Client: Which surface of this bacterial cyclase does my nanobody cover?

Target: MPFVVRIEHSVPSFEKWKQAFDGDPADRKGSGVRRYQILRPQDDPNYVMIDLEFDTAGDAERFLRALERIWSGAGKAFMHNARARVAARVEAKEL

Starting nanobody: QVQLQESGGGLVQAGGSLRLSCAKSGRGYRIRIMGWFRQAPGKEREFVAAIGWKNGYANYADSVKGRFTILRDKGMNTAYLQMNSLEPEDTAVYYCAAIMRSTETGEHEEFWGQGTQVTVSS

A model of the two together, with the target as the first chain:
């Protein structure tokens, strides 16, 4: 069953945030991320929502710990006020 | 086993320049982010600058923007902090810090150097 790490936080500058994100400090592929998407709310362009997909809960949880270490440590300058959680995919269908 | 070693500190007159280095030694970890923090006597440790290892994107504290530049040399596993137009307020112990990923377990860990003194006289 696929698992998703869902991240959301404000971004004072999307361009600066995107450059830090593209630096990939958590090593997304090496951590087991299969696919990800970045969304911006239509009513709040200074906010991002990111979904990252994993095959296992263990990989998702390890990735979340890596993000927390990055956010609280030397990488603090790159990210602000992030919230993240692991979710299990209950259903996905095309209509 | 894995260590961060700072060098390049010292005494300099106001308006002068110094270049700090931080070299990672040891095996089993790959650098993801490297940066500097500083602590003046009686003050909290504060962020100075950090650089993303893969793409080289740098960020700076407002107090040092325009005066300090962080650079990295991936081949030498070394980051540099070029400090120009130094002011007495820049006097502090400068600590190198890094986020690294274990090649064995994939876990991310935080590492700190021992610090190097920078003293700016008027």
């Amino acid at each position: 069953m696929p698992f998703v790490v869902r991240i959301e936080h404000s971004v004072p500058s999307f361009e600066k945030w995107k450059q830090a994100f593209d630096g990939d400090p958590a090593d997304r592929k090496g951590s087991g991320v299969r696919r990800y998407q970045i969304l911006r709310p239509q009513d709040d362009p200074n906010y991002v929502m990111i979904d990252l997909e994993f095959d296992t809960a263990g990989d998702a949880e390890r990735f979340l710990r890596a993000l927390e270490r990055i956010w609280s440590g030397a990488g603090k300058a790159f990210m602000h006020n992030a919230r993240a959680r692991v979710a299990a995919r209950v259903e996905a269908k095309e209509l | 086993q894995v260590q961060l070693q700072e060098s390049g500190g010292g005494l300099v007159q106001a308006g002068g320049s110094l270049r700090l280095s931080c070299a990672k030694s040891g095996r089993g970890y790959r650098i993801r982010i490297m940066g500097w923090f500083r602590q003046a006597p009686g003050k909290e440790r504060e962020f100075v600058a950090a650089i993303g290892w893969k793409n080289g994107y740098a960020n700076y504290a407002d107090s040092v923007k325009g005066r300090f530049t962080i650079l990295r040399d991936k081949g030498m596993n070394t980051a540099y902090l070029q400090m120009n137009s130094l002011e007495p307020e820049d006097t502090a112990v400068y600590y190198c810090a890094a986020i690294m990923r274990s090649t064995e377990t994939g876990e991310h860990e935080e590492f700190w150097g021992q610090g190097t003194q920078v003293t700016v006289s008027s």

Consultant: It covers a patch of helices and adjoining loops, mixing charged and hydrophobic side chains. All structures and outcomes here are computed rather than measured, so real binding may differ. Numbering runs sequentially along each chain, not by an antibody scheme. Every substitution is in the binder, and each mutant is compared with the parent, the best design so far.

Client: Should I prioritize H108P when choosing which binders to make?

Consultant: No, predicted binding falls sharply. His108 in CDR3 lies against target Ala26 and Ala66 and hydrogen-bonds to the Pro25 backbone, while its own backbone bonds to target Arg69. Proline cannot donate hydrogen bonds, which may be why no reliable complex emerges.

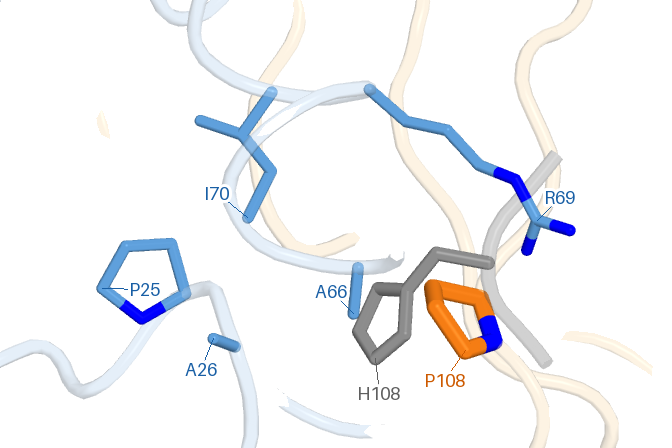
H108P, with the old side chain gray, the new one orange, and target residues including Pro25, Ala26 and Arg69 blue. These views use one predicted model apiece and draw its polar contacts as dashes; some don't hold up in repeat predictions, and the text doesn't count them.

Client: Is binding lost with R101P?

Consultant: Yes, it is expected to decline steeply. Arg101 in CDR3 forms a salt bridge with target Asp27 and a hydrogen bond to the Gly30 backbone. Proline can supply neither, and the mutant has no dependable placement.

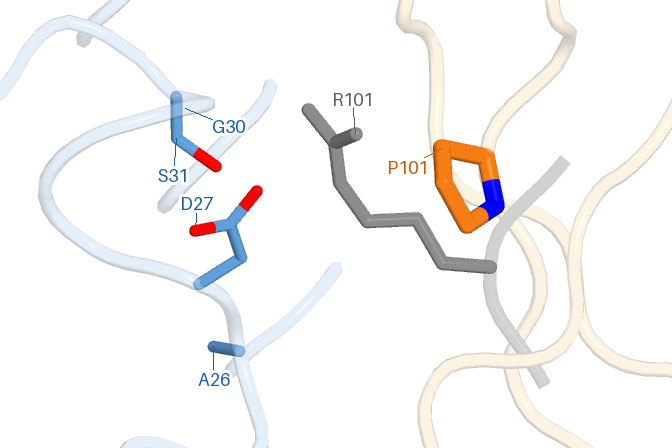
R101P beside target Asp27, Gly30 and Ser31.

Client: What happens to affinity when A50I and E107H are introduced?

Consultant: Predicted affinity falls a long way. Binder Ala50 touches target Phe78, and binder Glu107 pairs with target Arg65. The mutant's docking is uncertain, and crowding, the lost charge or both could be responsible.

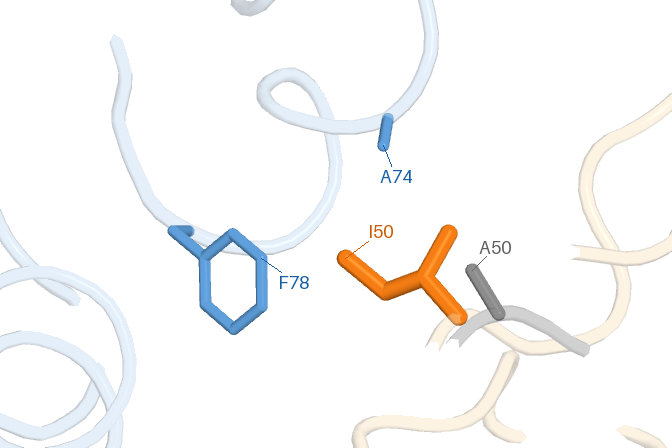
A50I near target Ala74 and Phe78.

Client: Would you keep or drop the mutant with R101E and E110N?

Consultant: Drop it; modelled binding suffers badly, with no convincing arrangement. Reversing the charge of binder Arg101 probably repels target Asp27. But binder Glu110, which grazes target Arg69, Gly73 and Ala74, also changes, so neither substitution takes sole blame.

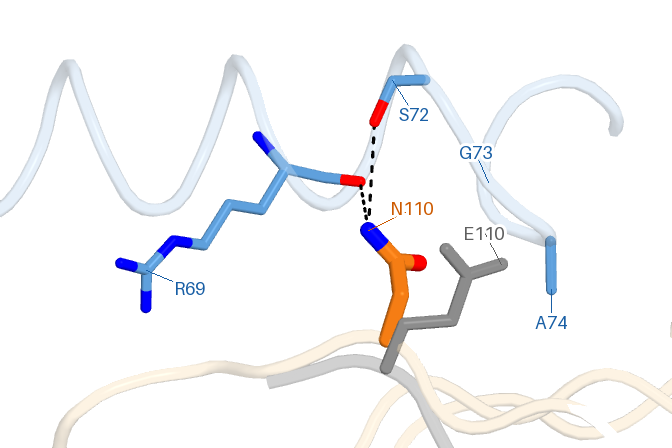
E110N near target Arg69, Gly73 and Ala74.

Client: Is G106K harmful or helpful to the complex?

Consultant: Helpful, as predicted, so it joins the parent. Gly106 in CDR3 has no lasting contact, and lysine only brushes target Arg62. That contact doesn't explain the gain.

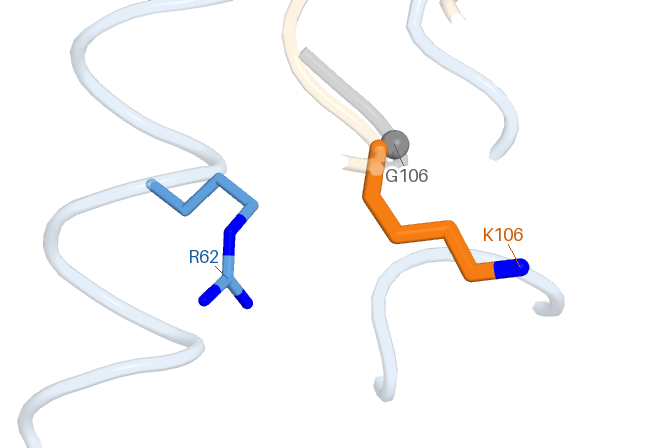
G106K beside target Arg62.

Client: Good or bad for binding: N55V?

Consultant: Very bad, by prediction. Asn55 in CDR2 hydrogen-bonds to the backbone of target Gln19 and rests on Gly23. Valine's side chain cannot make that bond, a plausible reason the binder finds no clear fit.

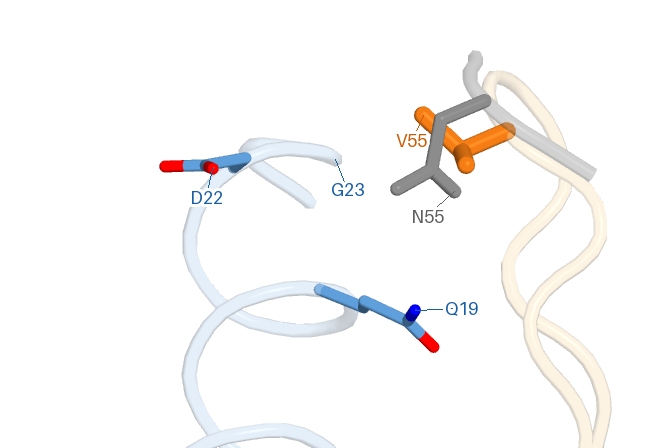
N55V with target Gln19, Asp22 and Gly23.

Client: Should I prioritize E110V?

Consultant: No, computed binding drops heavily. Glu110 in CDR3 only skims target Arg69 and Gly73, yet valine leaves the complex uncertain. A negative charge may suit the nearby arginine, but such light contacts don't account for the size of the loss.

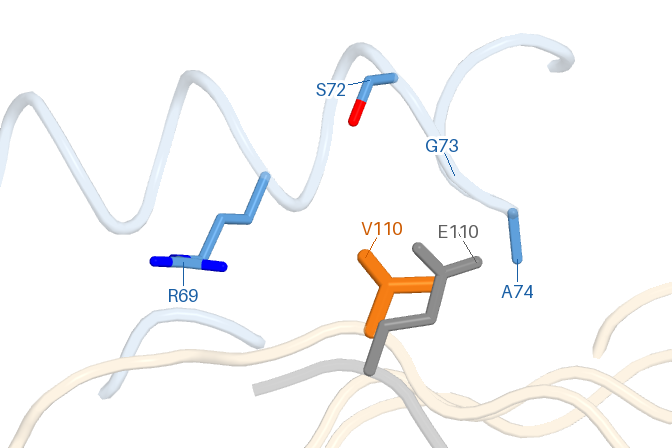
E110V near target Arg69, Ser72 and Gly73.

Client: Is binding lost with H108F?

Consultant: Yes, predicted binding declines. Phenylalanine preserves the packing against target Ala26 and Ala66 and the backbone bond to Arg69, but loses the hydrogen bond to Pro25, suggesting that histidine's polarity matters. Elsewhere, binder Ile99 gains contact with target Ile70, while binder Arg101 stops leaning on target Asp27.

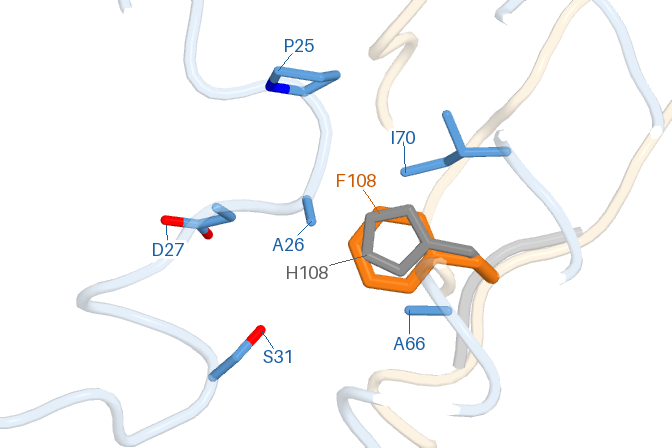
H108F among target Pro25, Ala26, Ala66 and Ile70.

Client: What happens to affinity with I33P and E109Q?

Consultant: It is expected to fall greatly. Ile33 in CDR1 sits against target Pro25 and Ala74, while binder Glu109 hardly reaches target Arg69. No trustworthy complex results. Proline may distort the loop, but the two effects aren't separated.

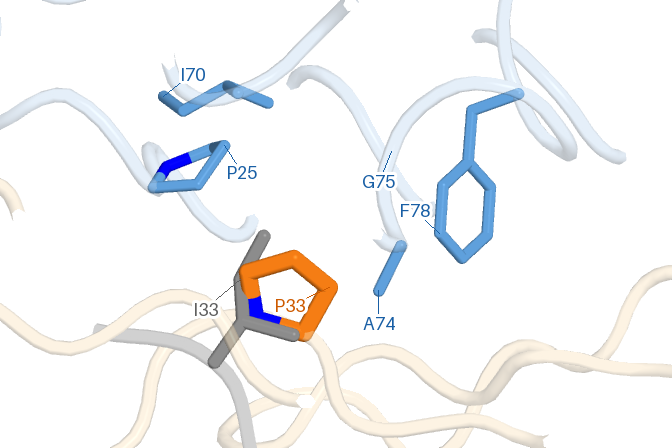
I33P near target Pro25, Ala74 and Phe78.

Client: Would you keep Y57I or drop it?

Consultant: Drop it; predicted binding suffers severely. Tyr57 in CDR2 spreads across target Lys16, Gln19, Ala20 and Phe78. The smaller, branched isoleucine probably cannot cover that surface, and the binder's position becomes doubtful.

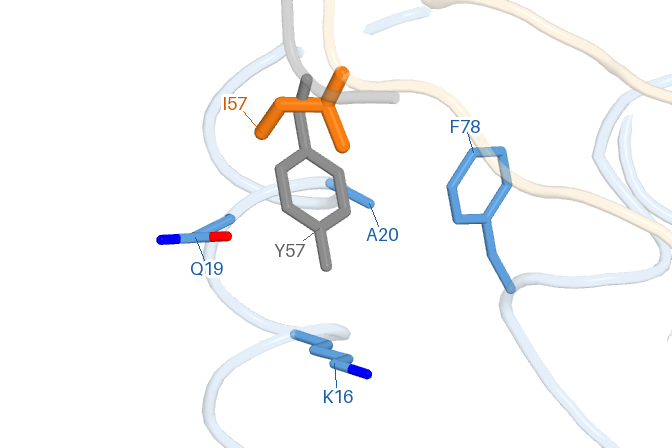
Y57I facing target Lys16, Gln19, Ala20 and Phe78.

Client: Is H108V with E109Q harmful or helpful?

Consultant: Very harmful in the predictions, with no settled binding geometry. Valine lacks the ring and hydrogen-bond donor that binder His108 offers around target Pro25. Binder Glu109 only grazes target Arg69, though its substitution may contribute too.

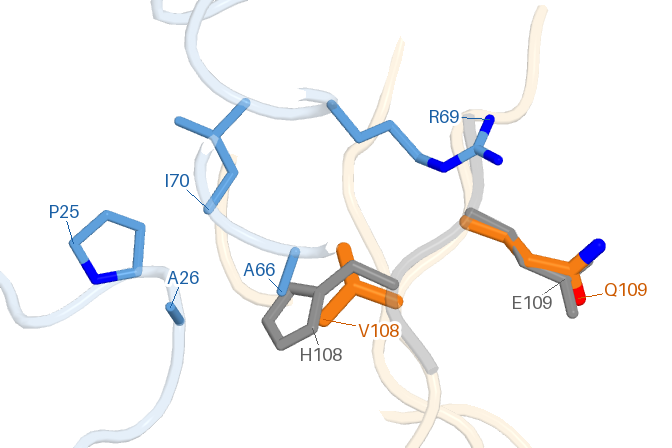
H108V and E109Q near target Pro25, Ala66 and Arg69.

Client: Good or bad for binding: I33M?

Consultant: Bad, as modelled. Methionine touches target Pro25 and Ala74 just as isoleucine does, so the contacts leave the decline unexplained. Its greater flexibility may carry a cost.

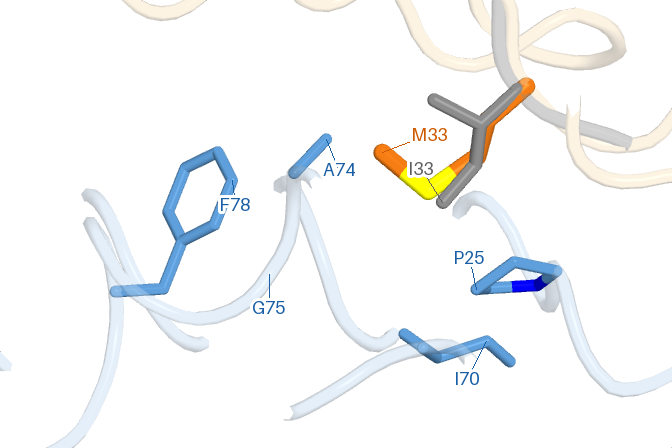
I33M beside target Pro25, Ala74 and Phe78.

Client: Should E107D be a priority?

Consultant: No, expected binding falls. In this parent, binder Glu107 forms salt bridges with target Arg62 and Arg65. Aspartate keeps the charge but scarcely reaches either, presumably because it is one carbon shorter. A new hydrogen bond from binder Arg101 to target Ser31 doesn't compensate.

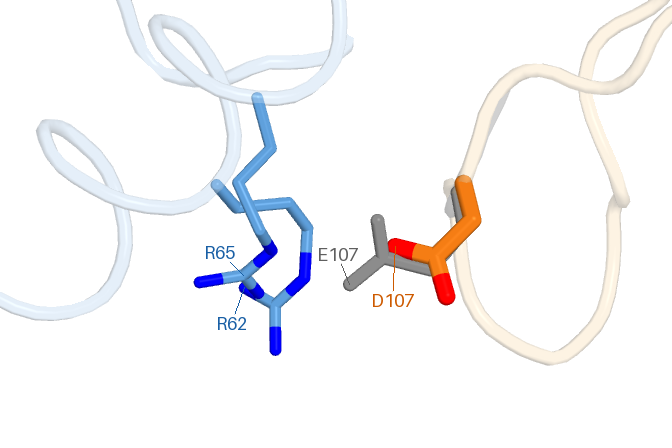
E107D facing target Arg62 and Arg65.

Client: Is binding lost with R32I and A50W?

Consultant: Yes, predicted binding declines sharply, without a credible docking. Arg32 in CDR1 hydrogen-bonds to the backbones of target Asp24 and Pro25 and lies against Pro25 and Asp27. Binder Ala50 just brushes target Ala74. Isoleucine cannot make those bonds and tryptophan may not fit, so either could be responsible.

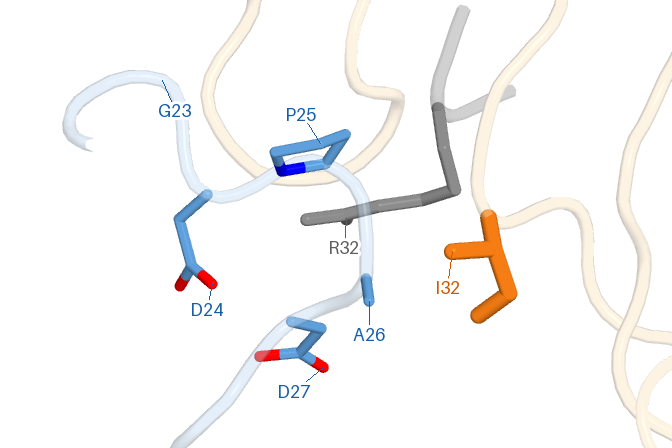
R32I beside target Asp24, Pro25 and Asp27.

Client: What happens to affinity with R32K?

Consultant: Predicted affinity rises, and Lys32 joins Lys106 in the parent. Lysine gives up arginine's hydrogen bonds to the target backbone, but stays against target Pro25 and Asp27 and adds a salt bridge to Asp27. It seems to place its charge better on this acidic loop.

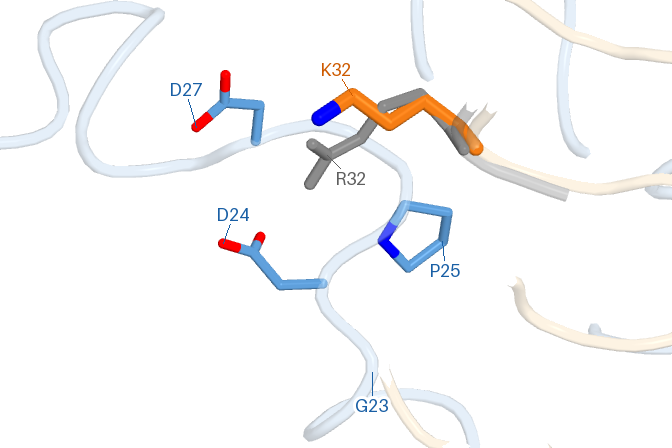
R32K beside target Asp24, Pro25 and Asp27.

Client: Would you keep or drop Y57H?

Consultant: Drop it; computed binding is much weaker, and the complex is poorly defined. Histidine is aromatic, but may be too small and polar to replace tyrosine across target Lys16, Gln19, Ala20 and Phe78.

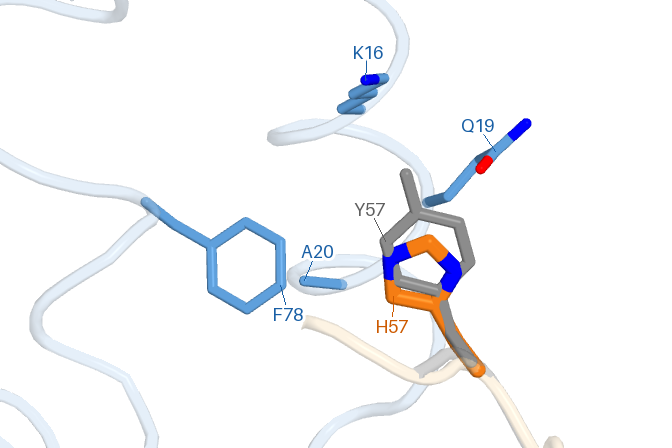
Y57H facing target Lys16, Gln19, Ala20 and Phe78.

Client: Is Y57D harmful or helpful?

Consultant: It is predicted to be very harmful. Of tyrosine's partners, aspartate retains only target Ala20. Binder Lys54 now meets target Gly23, and the backbone of binder Ala58 bonds to target Lys16, without making up the difference. As with isoleucine and histidine, the broad ring seems to be what is missing.

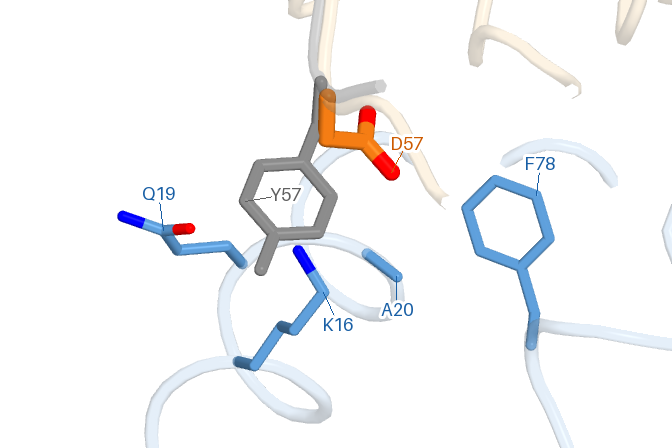
Y57D facing target Lys16, Gln19, Ala20 and Phe78.

Client: Good or bad for binding: H108F, now that the parent carries Lys32?

Consultant: Bad again, by prediction. Phenylalanine keeps target Ala26 and Ala66, reaches Ile70 and trades packing against Arg69 for a backbone bond, but the Pro25 hydrogen bond disappears. Binder Arg101 swaps its bond to target Gly30 for one to Ser31, and binder Ile99 and Glu107 lose packing against target Arg69 and Arg62, respectively.

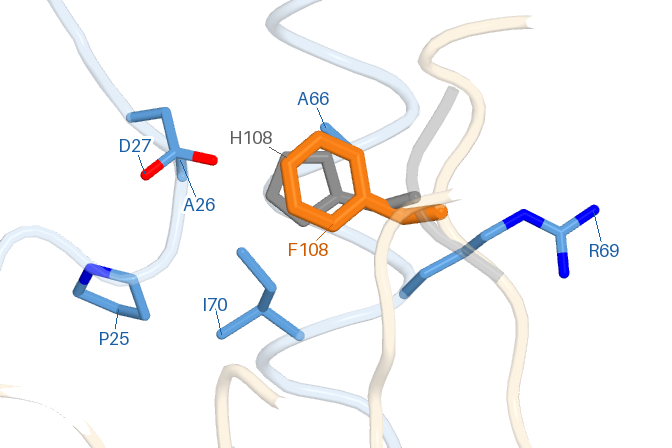
H108F among target Pro25, Ala66, Arg69 and Ile70.

Client: Should I prioritize G52M with A58T?

Consultant: Yes, predicted binding rises greatly, and both enter the parent. Neither original CDR2 residue holds a steady contact. Met52 now nestles against target Ala20, Gly23, Pro25 and Phe78, while binder Thr58 only skims Phe78. Binder His108 gains contact with target Ile70 as binder Ile33 loses it, and binder Glu110 hydrogen-bonds to the target Ala74 backbone. Methionine plausibly fills a hydrophobic gap, but the credit belongs to the pair.

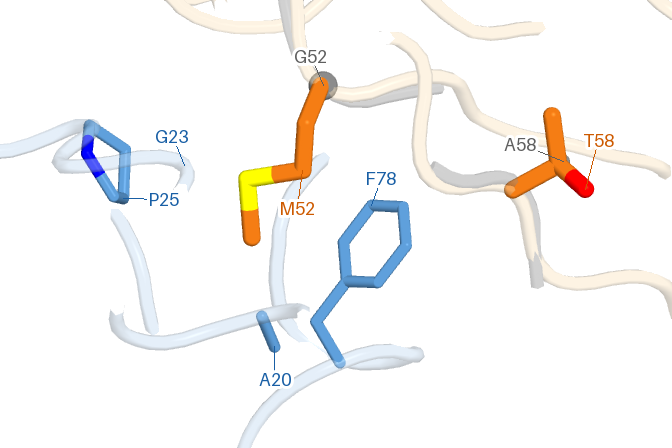
G52M and A58T with target Ala20, Gly23, Pro25 and Phe78.

Client: Which design comes out best overall?

Consultant: The one carrying R32K, G52M, A58T and G106K. It is predicted to bind far better than the starting nanobody, with a confidently modelled interface.

Final nanobody: QVQLQESGGGLVQAGGSLRLSCAKSGRGYRIKIMGWFRQAPGKEREFVAAIMWKNGYTNYADSVKGRFTILRDKGMNTAYLQMNSLEPEDTAVYYCAAIMRSTETKEHEEFWGQGTQVTVSS

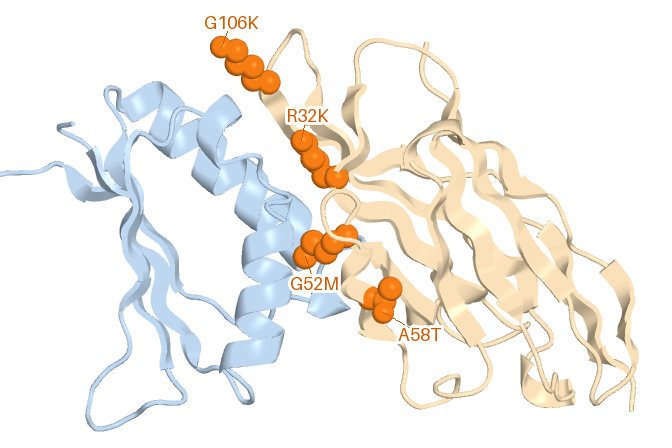
The whole final complex, with the target pale blue, the binder pale orange and the side chains that differ from the start as orange spheres.

Client: So what does this target want from a binder?

Consultant: The predictions favor hydrophobic coverage around target Pro25 and Phe78: a branched isoleucine at binder position 33, a broad tyrosine at 57, and methionine at 52 together with threonine at 58. The binder's framework residues Phe37 and Phe47 cover target Ala74 and Ala77.

Around that patch, they favor complementary charges with enough reach: binder Lys32 and Arg101 for target Asp27, and binder Glu107 for target Arg62 and Arg65. Binder Asn55 and His108 supply hydrogen bonds to the target's backbone. Binder Glu110 and Lys106 are also preferred, for less evident reasons.

They argue against proline in the contacting loops, smaller side chains at binder positions 57 and 107, and nonpolar replacements at 55, 108 and 110. Even a residue that hardly meets the target can be costly to change.